A nanobody against the helical face of a DUF721 protein

The surface covered by the binder was a short, largely helical stretch of a DUF721 domain-containing protein from Gammaproteobacteria. It ran from small hydroxyl-bearing side chains, past an arginine and a lysine, to an exposed phenylalanine with glutamates just beyond it. The binder was a nanobody, a single antibody domain with three variable loops, CDR1 to CDR3, on a supporting framework. All structures and outcomes here were computed, and none was tested by experiment.

Target sequence: MPSPKPKNIDNLSVNAEGSLKYIFDNLSKIRQLDHIVKEKLHTNLGQHCRVINFRDNIIVIAAESSSWATRLKFESSELLSNLRSDGFPSLVSIKIVVSETSNNSKT

Starting nanobody, numbered sequentially along the chain: DVQLVESGGGSVQAGGSLRLSCAASGRNIVLRLAAWFRQAPGKEREFVVAIDAGNGVASYADSVKGRFTISVDNAKDTVYLQMNSLKPEDTAVYYCAALISRRGSSVPTKYWGLGTQVTVSS

A model of the two together, with the target as the first chain:
């Protein structure tokens, strides 16, 4: 991605760069979790869902439409159990939201 | 003890229709979600349709959109699948599945029916 890391960012702006590092670390964690979730969901369902947030041991998964949210709700308790067994034992819940951006994309 | 009992399967000519029913029985149950899956011989079980019993929003597999319609009668805890314009590739055992909780609980459990055979002849 961007240019080489400049000098000692940690030495220059600890609080601000700490906040930026936390944001980037969280985005990377969200991408990892998205990959794991897609491995555990059926392929055709996973293509229409994505993990958009992970905070306080709550996973937020966006479904492309209310229809896909219905499908995901059917799978969600089993998904939660599988994730707890596979490295996320402290997960509290899965929150499902609808993001209609994909439904509005060109066909 | 919760049970799901499917009915309405059978044989039909291509282009015909069938209506499947799935009745949930048990004390103090609340139907949260319902779904139909199917499995043809030698194939993996596949998703057909699901519906949220609370808001009525359904999700259909692409292969059945426009031909199949799911509905729920919450008073009878019964799910229906209207299957129109049937094709030989719709031949399968159809399984009802549901997320059911006890009244007063928000924690649902998944239940499966035993399946009903649908056969569509050319």
């Amino acid at each position: 991605m961007p240019s080489p890391k400049p000098k000692n960012i940690d030495n220059l702006s600890v609080n601000a760069e700490g906040s930026l590092k936390y944001i980037f670390d969280n985005l990377s964690k969200i991408r990892q979790l998205d990959h794991i979730v897609k491995e555990k969901l059926h392929t055709n369902l996973g293509q229409h869902c994505r993990v958009i947030n992970f905070r306080d041991n709550i996973i937020v998964i966006a479904a492309e439409s209310s229809s896909w949210a219905t499908r995901l709700k059917f799978e969600s308790s089993e998904l939660l159990s599988n994730l707890r067994s596979d490295g996320f034992p402290s997960l509290v819940s899965i929150k499902i939201v609808v993001s209609e951006t994909s439904n509005n994309s060109k066909t | 003890d919760v049970q799901l009992v499917e009915s309405g399967g059978g044989s039909v000519q291509a282009g015909g229709s069938l209506r499947l029913s799935c009745a949930a029985s048990g004390r103090n149950i609340v139907l949260r979600l319902a779904a139909w899956f199917r499995q043809a011989p030698g194939k993996e079980r596949e998703f057909v349709v699901a519906i949220d019993a609370g808001n009525g929003v359904a999700s259909y597999a692409d292969s059945v959109k426009g031909r199949f319609t799911i509905s729920v009668d919450n008073a009878k805890d019964t799910v229906y699948l209207q299957m129109n314009s049937l094709k030989p590739e719709d031949t399968a055992v159809y399984y009802c599945a549901a997320l059911i909780s006890r009244r007063g609980s928000s924690v649902p459990t998944k239940y499966w029916g035993l399946g009903t055979q649908v056969t569509v002849s050319s």

At the start, target Phe74 lay against the binder's Leu33 and Ala35 in CDR1, Phe37 in the framework, and Ala97, Leu99 and Lys110 in CDR3. Salt bridges joined binder Asp52 to target Lys73 and binder Lys110 to target Glu78. Binder residues 57 to 59 in CDR2 ran along target Ser66, Ser67 and Thr70, while framework Phe47 rested on target Arg71. Each design was made from and compared with the baseline, meaning the best design so far.

S59R/L99T made predicted binding far weaker. Binder Ser59 had fitted against target Ser67 and hydrogen-bonded to its backbone, and binder Leu99 had touched target Phe74. The variant could not be placed reliably, so it offered no new contacts to inspect. Arginine may have crowded a small site, while threonine offered the ring less nonpolar surface.

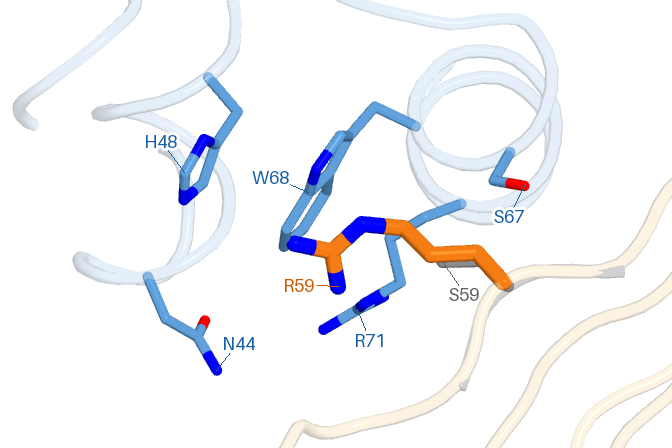
S59R laid onto the baseline pose, with the old side chain gray, the new one orange, and target residues including Ser67, Trp68 and Arg71 blue. Throughout, dashed lines are the polar contacts of just the one model drawn; only those that persist from model to model count as bonds in the text.

A50R/L99M was strongly disfavored by the calculation, and no dependable binding arrangement emerged. Ala50 in CDR2 had only grazed target Thr70, so a long, charged replacement may have lacked room. Methionine kept binder position 99 hydrophobic but changed the shape presented to target Phe74.

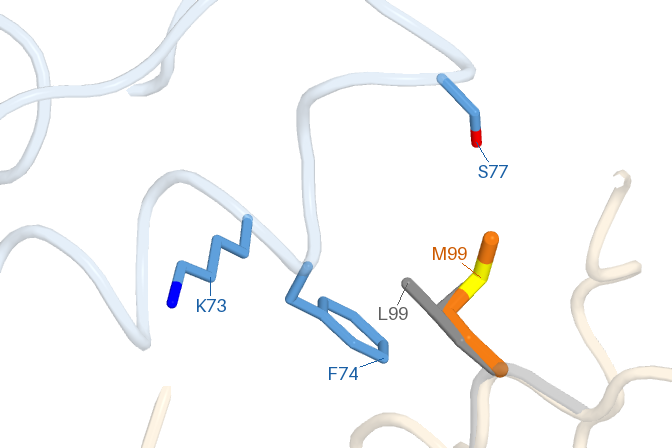
L99M laid onto the baseline pose beside target Lys73, Phe74 and Ser77.

D52E/S59H was far less likely to bind, by the model. Binder Asp52 had paired with target Lys73, and binder Ser59 with target Ser67, but the variant's position was uncertain. Glutamate keeps the charge while adding a carbon, which might have misaligned the salt bridge, and the histidine ring could equally have been too large.

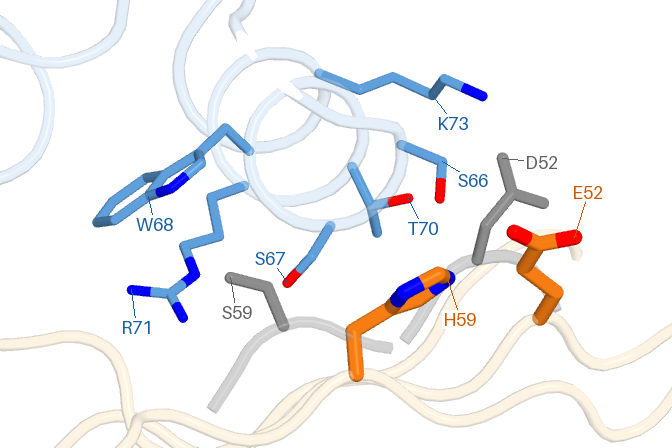
D52E/S59H with target residues including Ser67, Thr70, Arg71 and Lys73.

D52L/L99V was predicted to be very harmful. Leucine could not replace the salt bridge to target Lys73, and valine shortened a side chain that had reached target Phe74. Either loss might explain why no convincing complex formed.

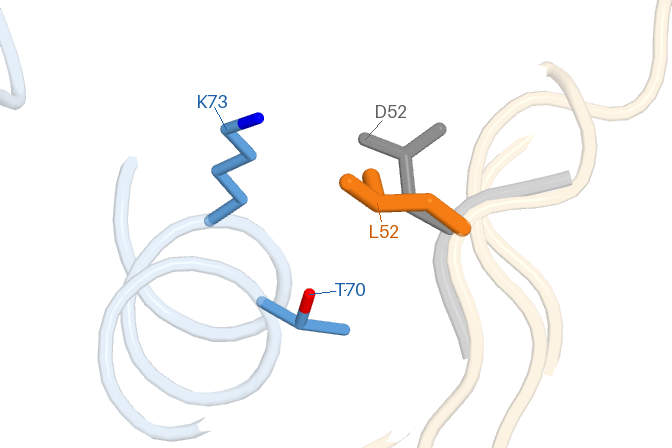
D52L superimposed on the baseline pose near target Thr70 and Lys73.

With L33F/L99Y, predicted binding was much weaker. Both binder leucines had lain against target Phe74, and Leu33 also met target Lys73. Aromatic rings can stack well on phenylalanine, but these yielded no trustworthy pose, perhaps because the space around it was already filled.

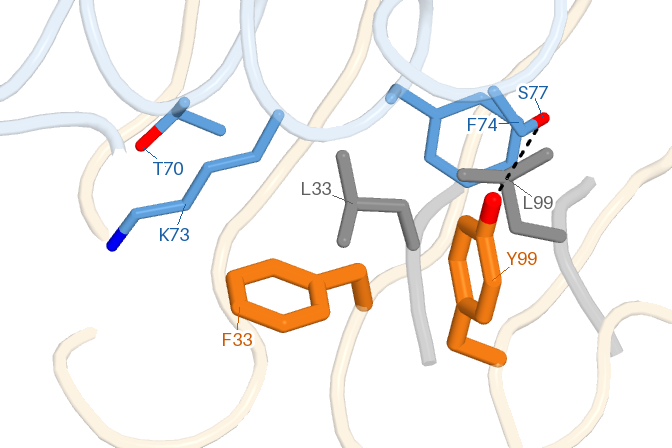
L33F/L99Y with target Thr70, Lys73, Phe74 and Ser77.

L33Y/A97W was heavily disfavored. Both binder positions had bordered target Phe74, and the step from alanine to tryptophan added a great deal of volume. The new rings plausibly took the space that the target's ring needed, although the complex was too uncertain to show this.

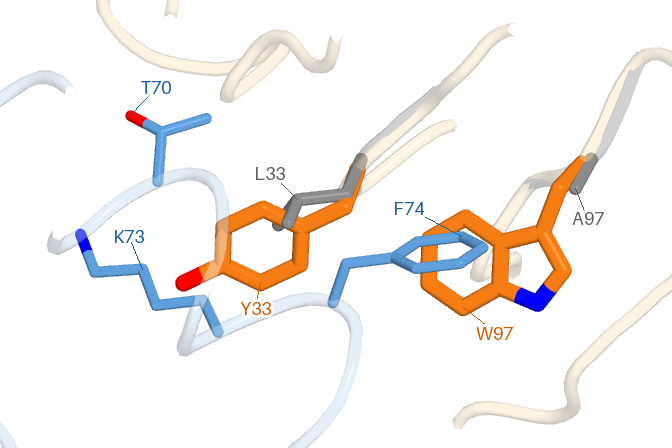
L33Y/A97W laid onto the baseline pose against target Thr70, Lys73 and Phe74.

L31I/P108K was predicted to be helpful and became the baseline. Neither position 31 in CDR1 nor position 108 in CDR3 touched the target consistently, before or after, and binder Ser59 lost its hydrogen bond to the backbone of target Ser67. The contacts therefore did not explain the gain. A change in loop shape or flexibility was one possibility.

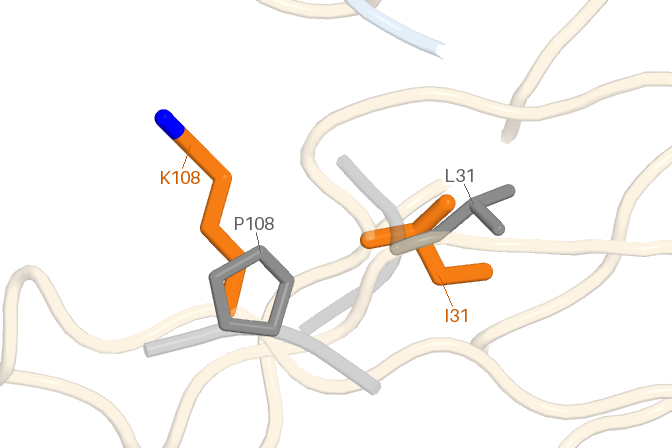
L31I/P108K, with no target residue near enough to be drawn.

L33S/L99Y left the nanobody far less likely to bind, by the model, and without a settled position. Serine removed the hydrophobic bulk that binder Leu33 had placed against target Lys73 and Phe74, while tyrosine enlarged another neighbor of that ring. The pocket may have become too open in one place and too tight in another.

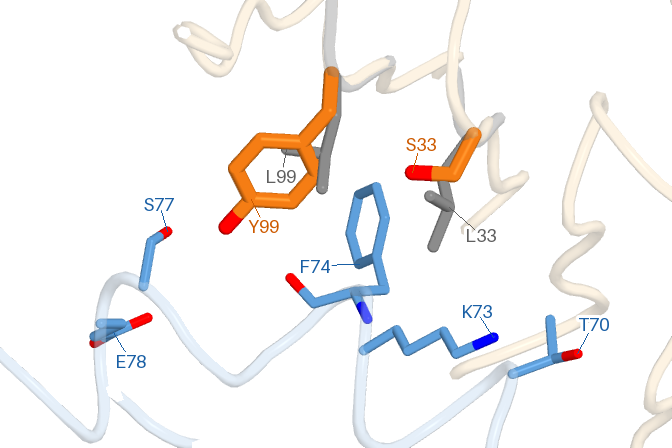
L33S/L99Y overlaid on the baseline pose, with target residues including Lys73, Phe74 and Glu78.

V57P/A58Y greatly weakened predicted binding. These CDR2 residues had made backbone hydrogen bonds, Val57 to target Thr70 and Ala58 to target Ser67, and Val57 also touched target Ser66. No reliable pose remained. Proline lacks an amide hydrogen and restricts the backbone, making it a plausible culprit, but the tyrosine could have contributed.

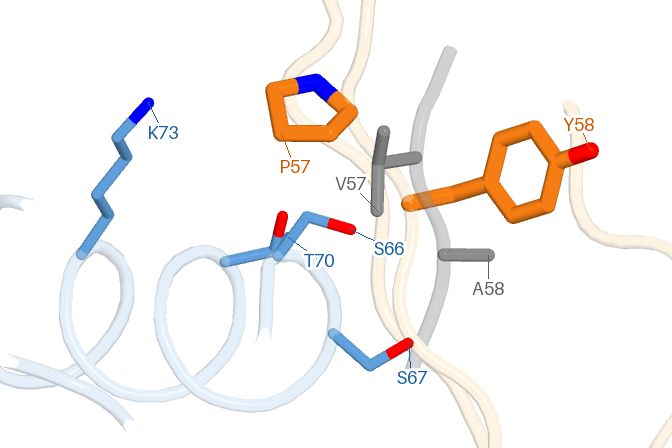
V57P/A58Y beside target Ser66, Ser67, Thr70 and Lys73.

A97S/S106D was favored by the calculation, and both CDR3 substitutions were carried forward. Binder Ser97 sat against target Phe74 as alanine had, consistent with room for a small side chain. Binder position 106 had no lasting target contact as either serine or aspartate. The contacts gave no clear reason for the improvement or any way to divide the credit.

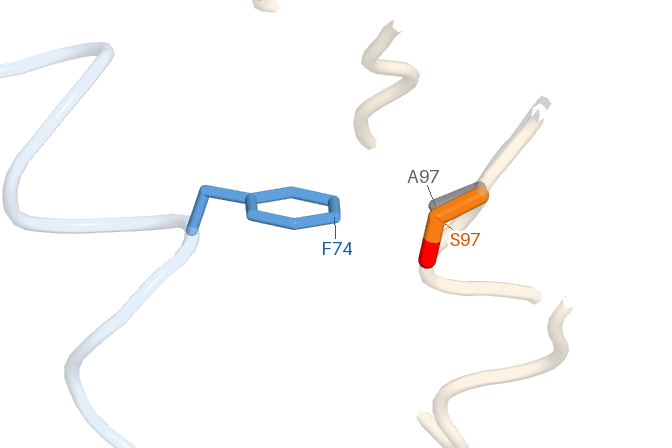
A97S next to target Phe74.

R32Q/L33V strengthened predicted binding and joined the baseline. In CDR1, Gln32 brushed target Lys73, where arginine had made no steady contact, and Val33 retained the packing against target Lys73 and Phe74. Elsewhere, binder Lys110 gained a salt bridge to target Glu75 and lost a hydrogen bond it had been making to the backbone of target Phe74. Removing a positive charge near a target lysine may have eased repulsion, or the smaller valine may have let the surfaces settle together differently.

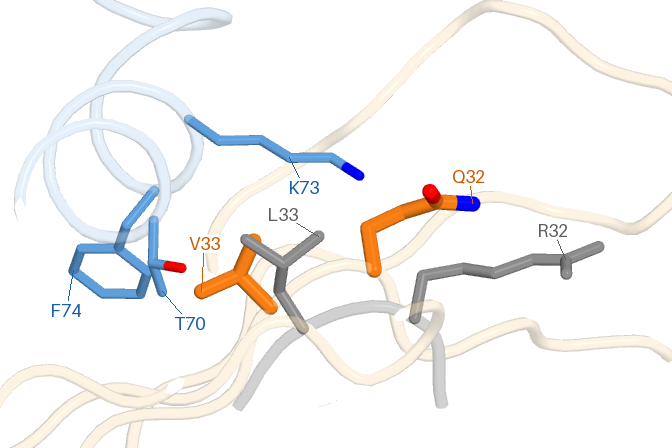
R32Q/L33V with target Thr70, Lys73 and Phe74.

V33G/S97Q was predicted to do severe harm, leaving the binder's placement unresolved. Both residues had lined the pocket for target Phe74. Glycine removed a side chain that also met target Lys73, and glutamine introduced a longer polar group, so the pocket probably no longer matched the ring.

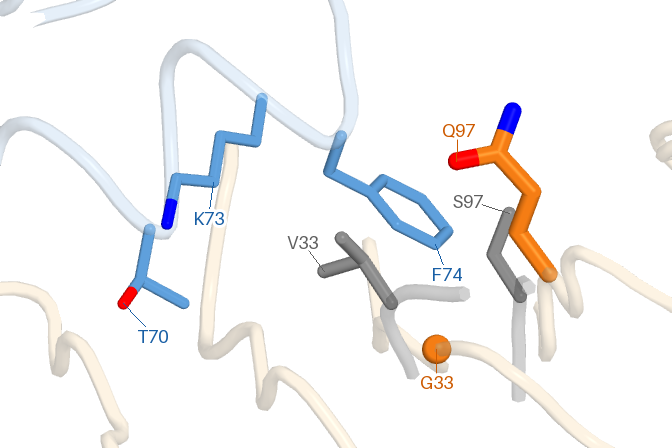
V33G/S97Q near target Thr70, Lys73 and Phe74.

For A58F/L99T, predicted binding was weaker. Binder Phe58 made only glancing contact with target Ser67, without the backbone hydrogen bond of Ala58, which suggested that a side-chain change could disturb a main-chain interaction. Binder Thr99 still lay against target Phe74, though perhaps less snugly than leucine. Threonine was thus compatible with a bound pose here, hinting that S59R had mattered in the earlier S59R/L99T design, although the baseline had since changed.

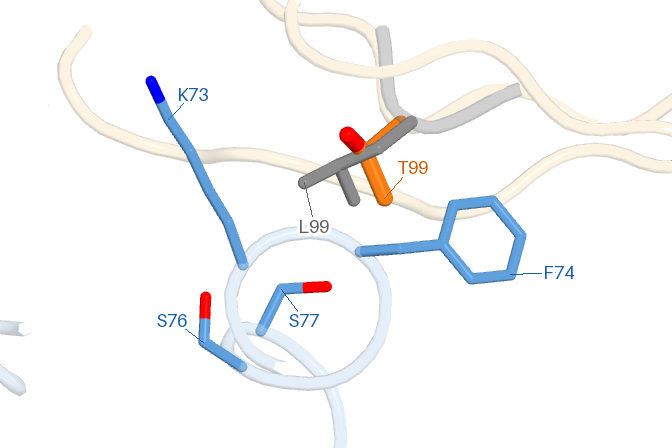
L99T with target Lys73, Phe74, Ser76 and Ser77.

S59P/L99Y was sharply disfavored and gave no credible complex. In the baseline, binder Ser59 rested against target Ser67 and Arg71, and binder Leu99 against target Phe74. Proline may have distorted the CDR2 backbone. Tyrosine at binder position 99 again accompanied a large loss, as it had with other partners, which pointed toward a poor fit.

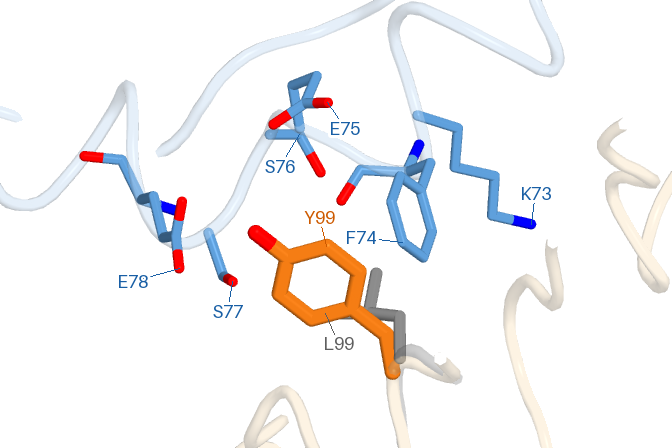
L99Y laid onto the baseline pose along target Lys73 to Glu78.

V33W/S59A was much less likely to bind, by the model. Tryptophan was probably too large for the place where valine had met target Lys73 and Phe74, and alanine removed a hydroxyl beside target Ser67 and Arg71. Without a dependable structure, neither effect could be confirmed.

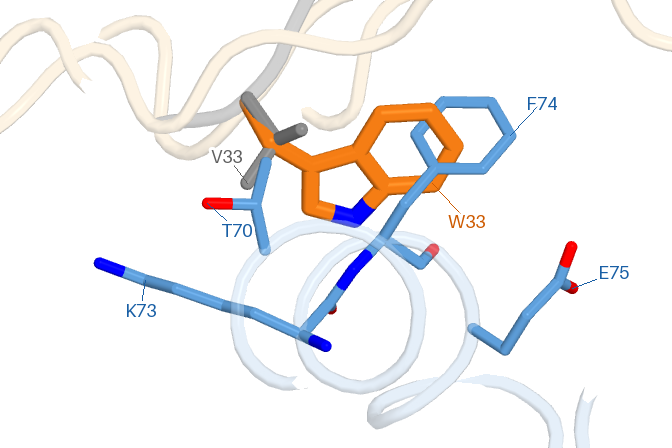
V33W superimposed on the baseline pose with target Thr70, Lys73, Phe74 and Glu75.

A50V/D52A made predicted binding far weaker. Binder Val50 pressed against target Thr70, Arg71 and Phe74, where alanine had only skimmed Thr70. Binder Ala52, however, lost the salt bridge to target Lys73 and scarcely reached target Thr70. Added contact did not ensure a better design: the charge pair may have been worth more than the new packing, or the valine may itself have crowded the helix.

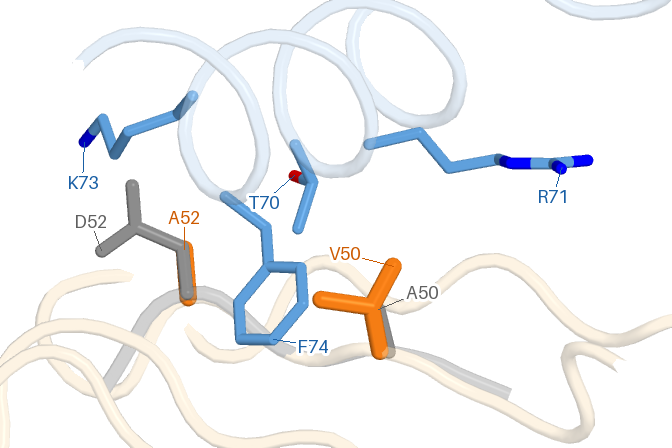
A50V/D52A with target Thr70, Arg71, Lys73 and Phe74.

I51L/K110R was predicted to be harmless but brought no clear gain, so the baseline stayed. Position 51 in CDR2 remained at the fringe of target Thr70. Binder Arg110 preserved lysine's packing against target Phe74 and Glu78 and its salt bridges to Glu75 and Glu78, suggesting that either long, positive side chain could serve. Binder Leu99 shifted its contact from target Phe74 to Lys73.

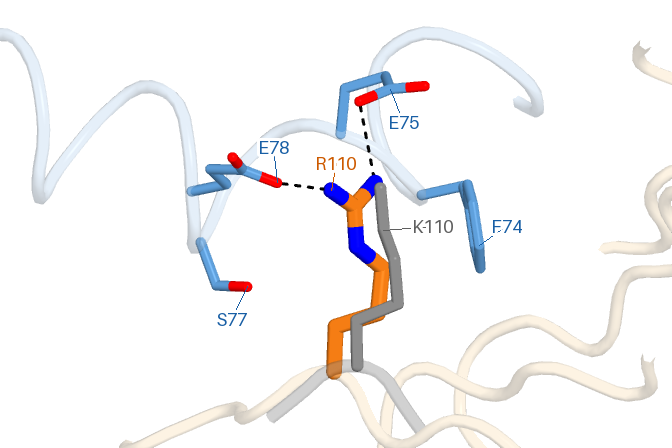
K110R beside target Phe74, Glu75, Ser77 and Glu78.

V57I/S97A left predicted binding about the same and was not carried forward. Like valine, binder Ile57 touched target Ser66 and made the backbone hydrogen bond to target Thr70. Binder Ala97 met target Phe74 as serine had. This return to alanine suggested that small size mattered more there than the hydroxyl, though the paired substitution prevented a clean test.

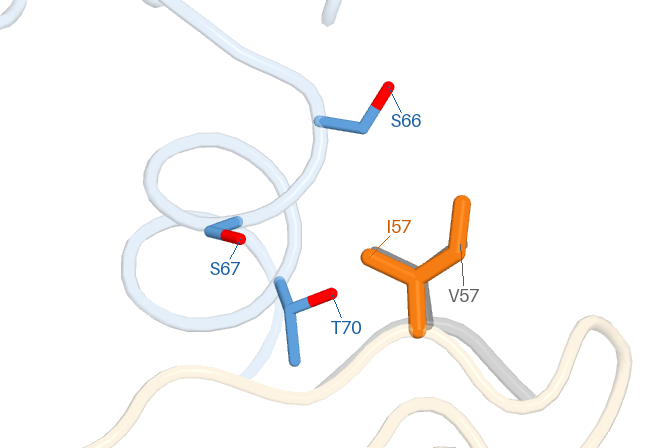
V57I with target Ser66, Ser67 and Thr70.

The best design overall carried L31I/R32Q/L33V/A97S/S106D/P108K. The calculation favored it by a wide margin over the start, and its interface was predicted with confidence.

Its sequence: DVQLVESGGGSVQAGGSLRLSCAASGRNIVIQVAAWFRQAPGKEREFVVAIDAGNGVASYADSVKGRFTISVDNAKDTVYLQMNSLKPEDTAVYYCSALISRRGSDVKTKYWGLGTQVTVSS

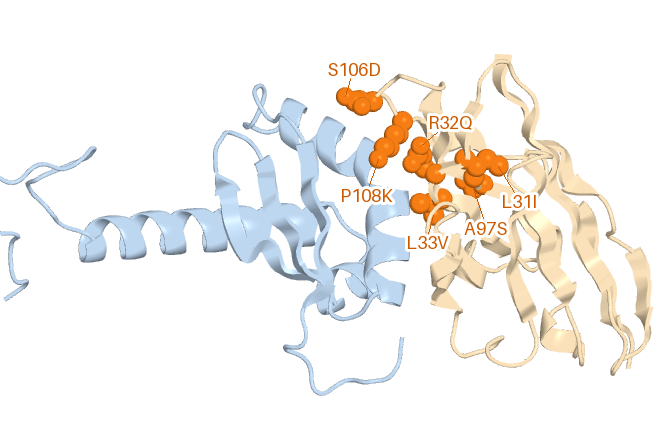
The whole final complex, with the target pale blue, the binder pale orange, and side chains that differ from the start as orange spheres.

Taken together, the predictions favored a close-fitting, mostly nonpolar pocket around target Phe74. On the binder, this meant a medium aliphatic residue at 33, valine in the best design, together with Ala35, Phe37, a small alanine or serine at 97, and leucine at 99. Complementary charges flanked the pocket, with binder Asp52 facing target Lys73 and a lysine or arginine at binder position 110 facing target Glu75 and Glu78. Along target Ser66 to Arg71, the favored binders had Phe47, valine or isoleucine at 57, and the small Ala58 and Ser59, with the backbone hydrogen bonds of 57 and 58 intact.

The predictions disfavored designs that put aromatic rings at binder positions 33, 58, 97 or 99, reduced 33 to glycine or serine, enlarged Ala50, placed glutamine at 97 or proline at 57, or replaced Asp52, Ser59 or Leu99. Because substitutions always came in pairs, these were patterns rather than verdicts on single residues. The predicted gains came from designs that kept the pocket and its salt bridges, changed the lining only modestly, and made their larger changes in loop positions with little or no target contact.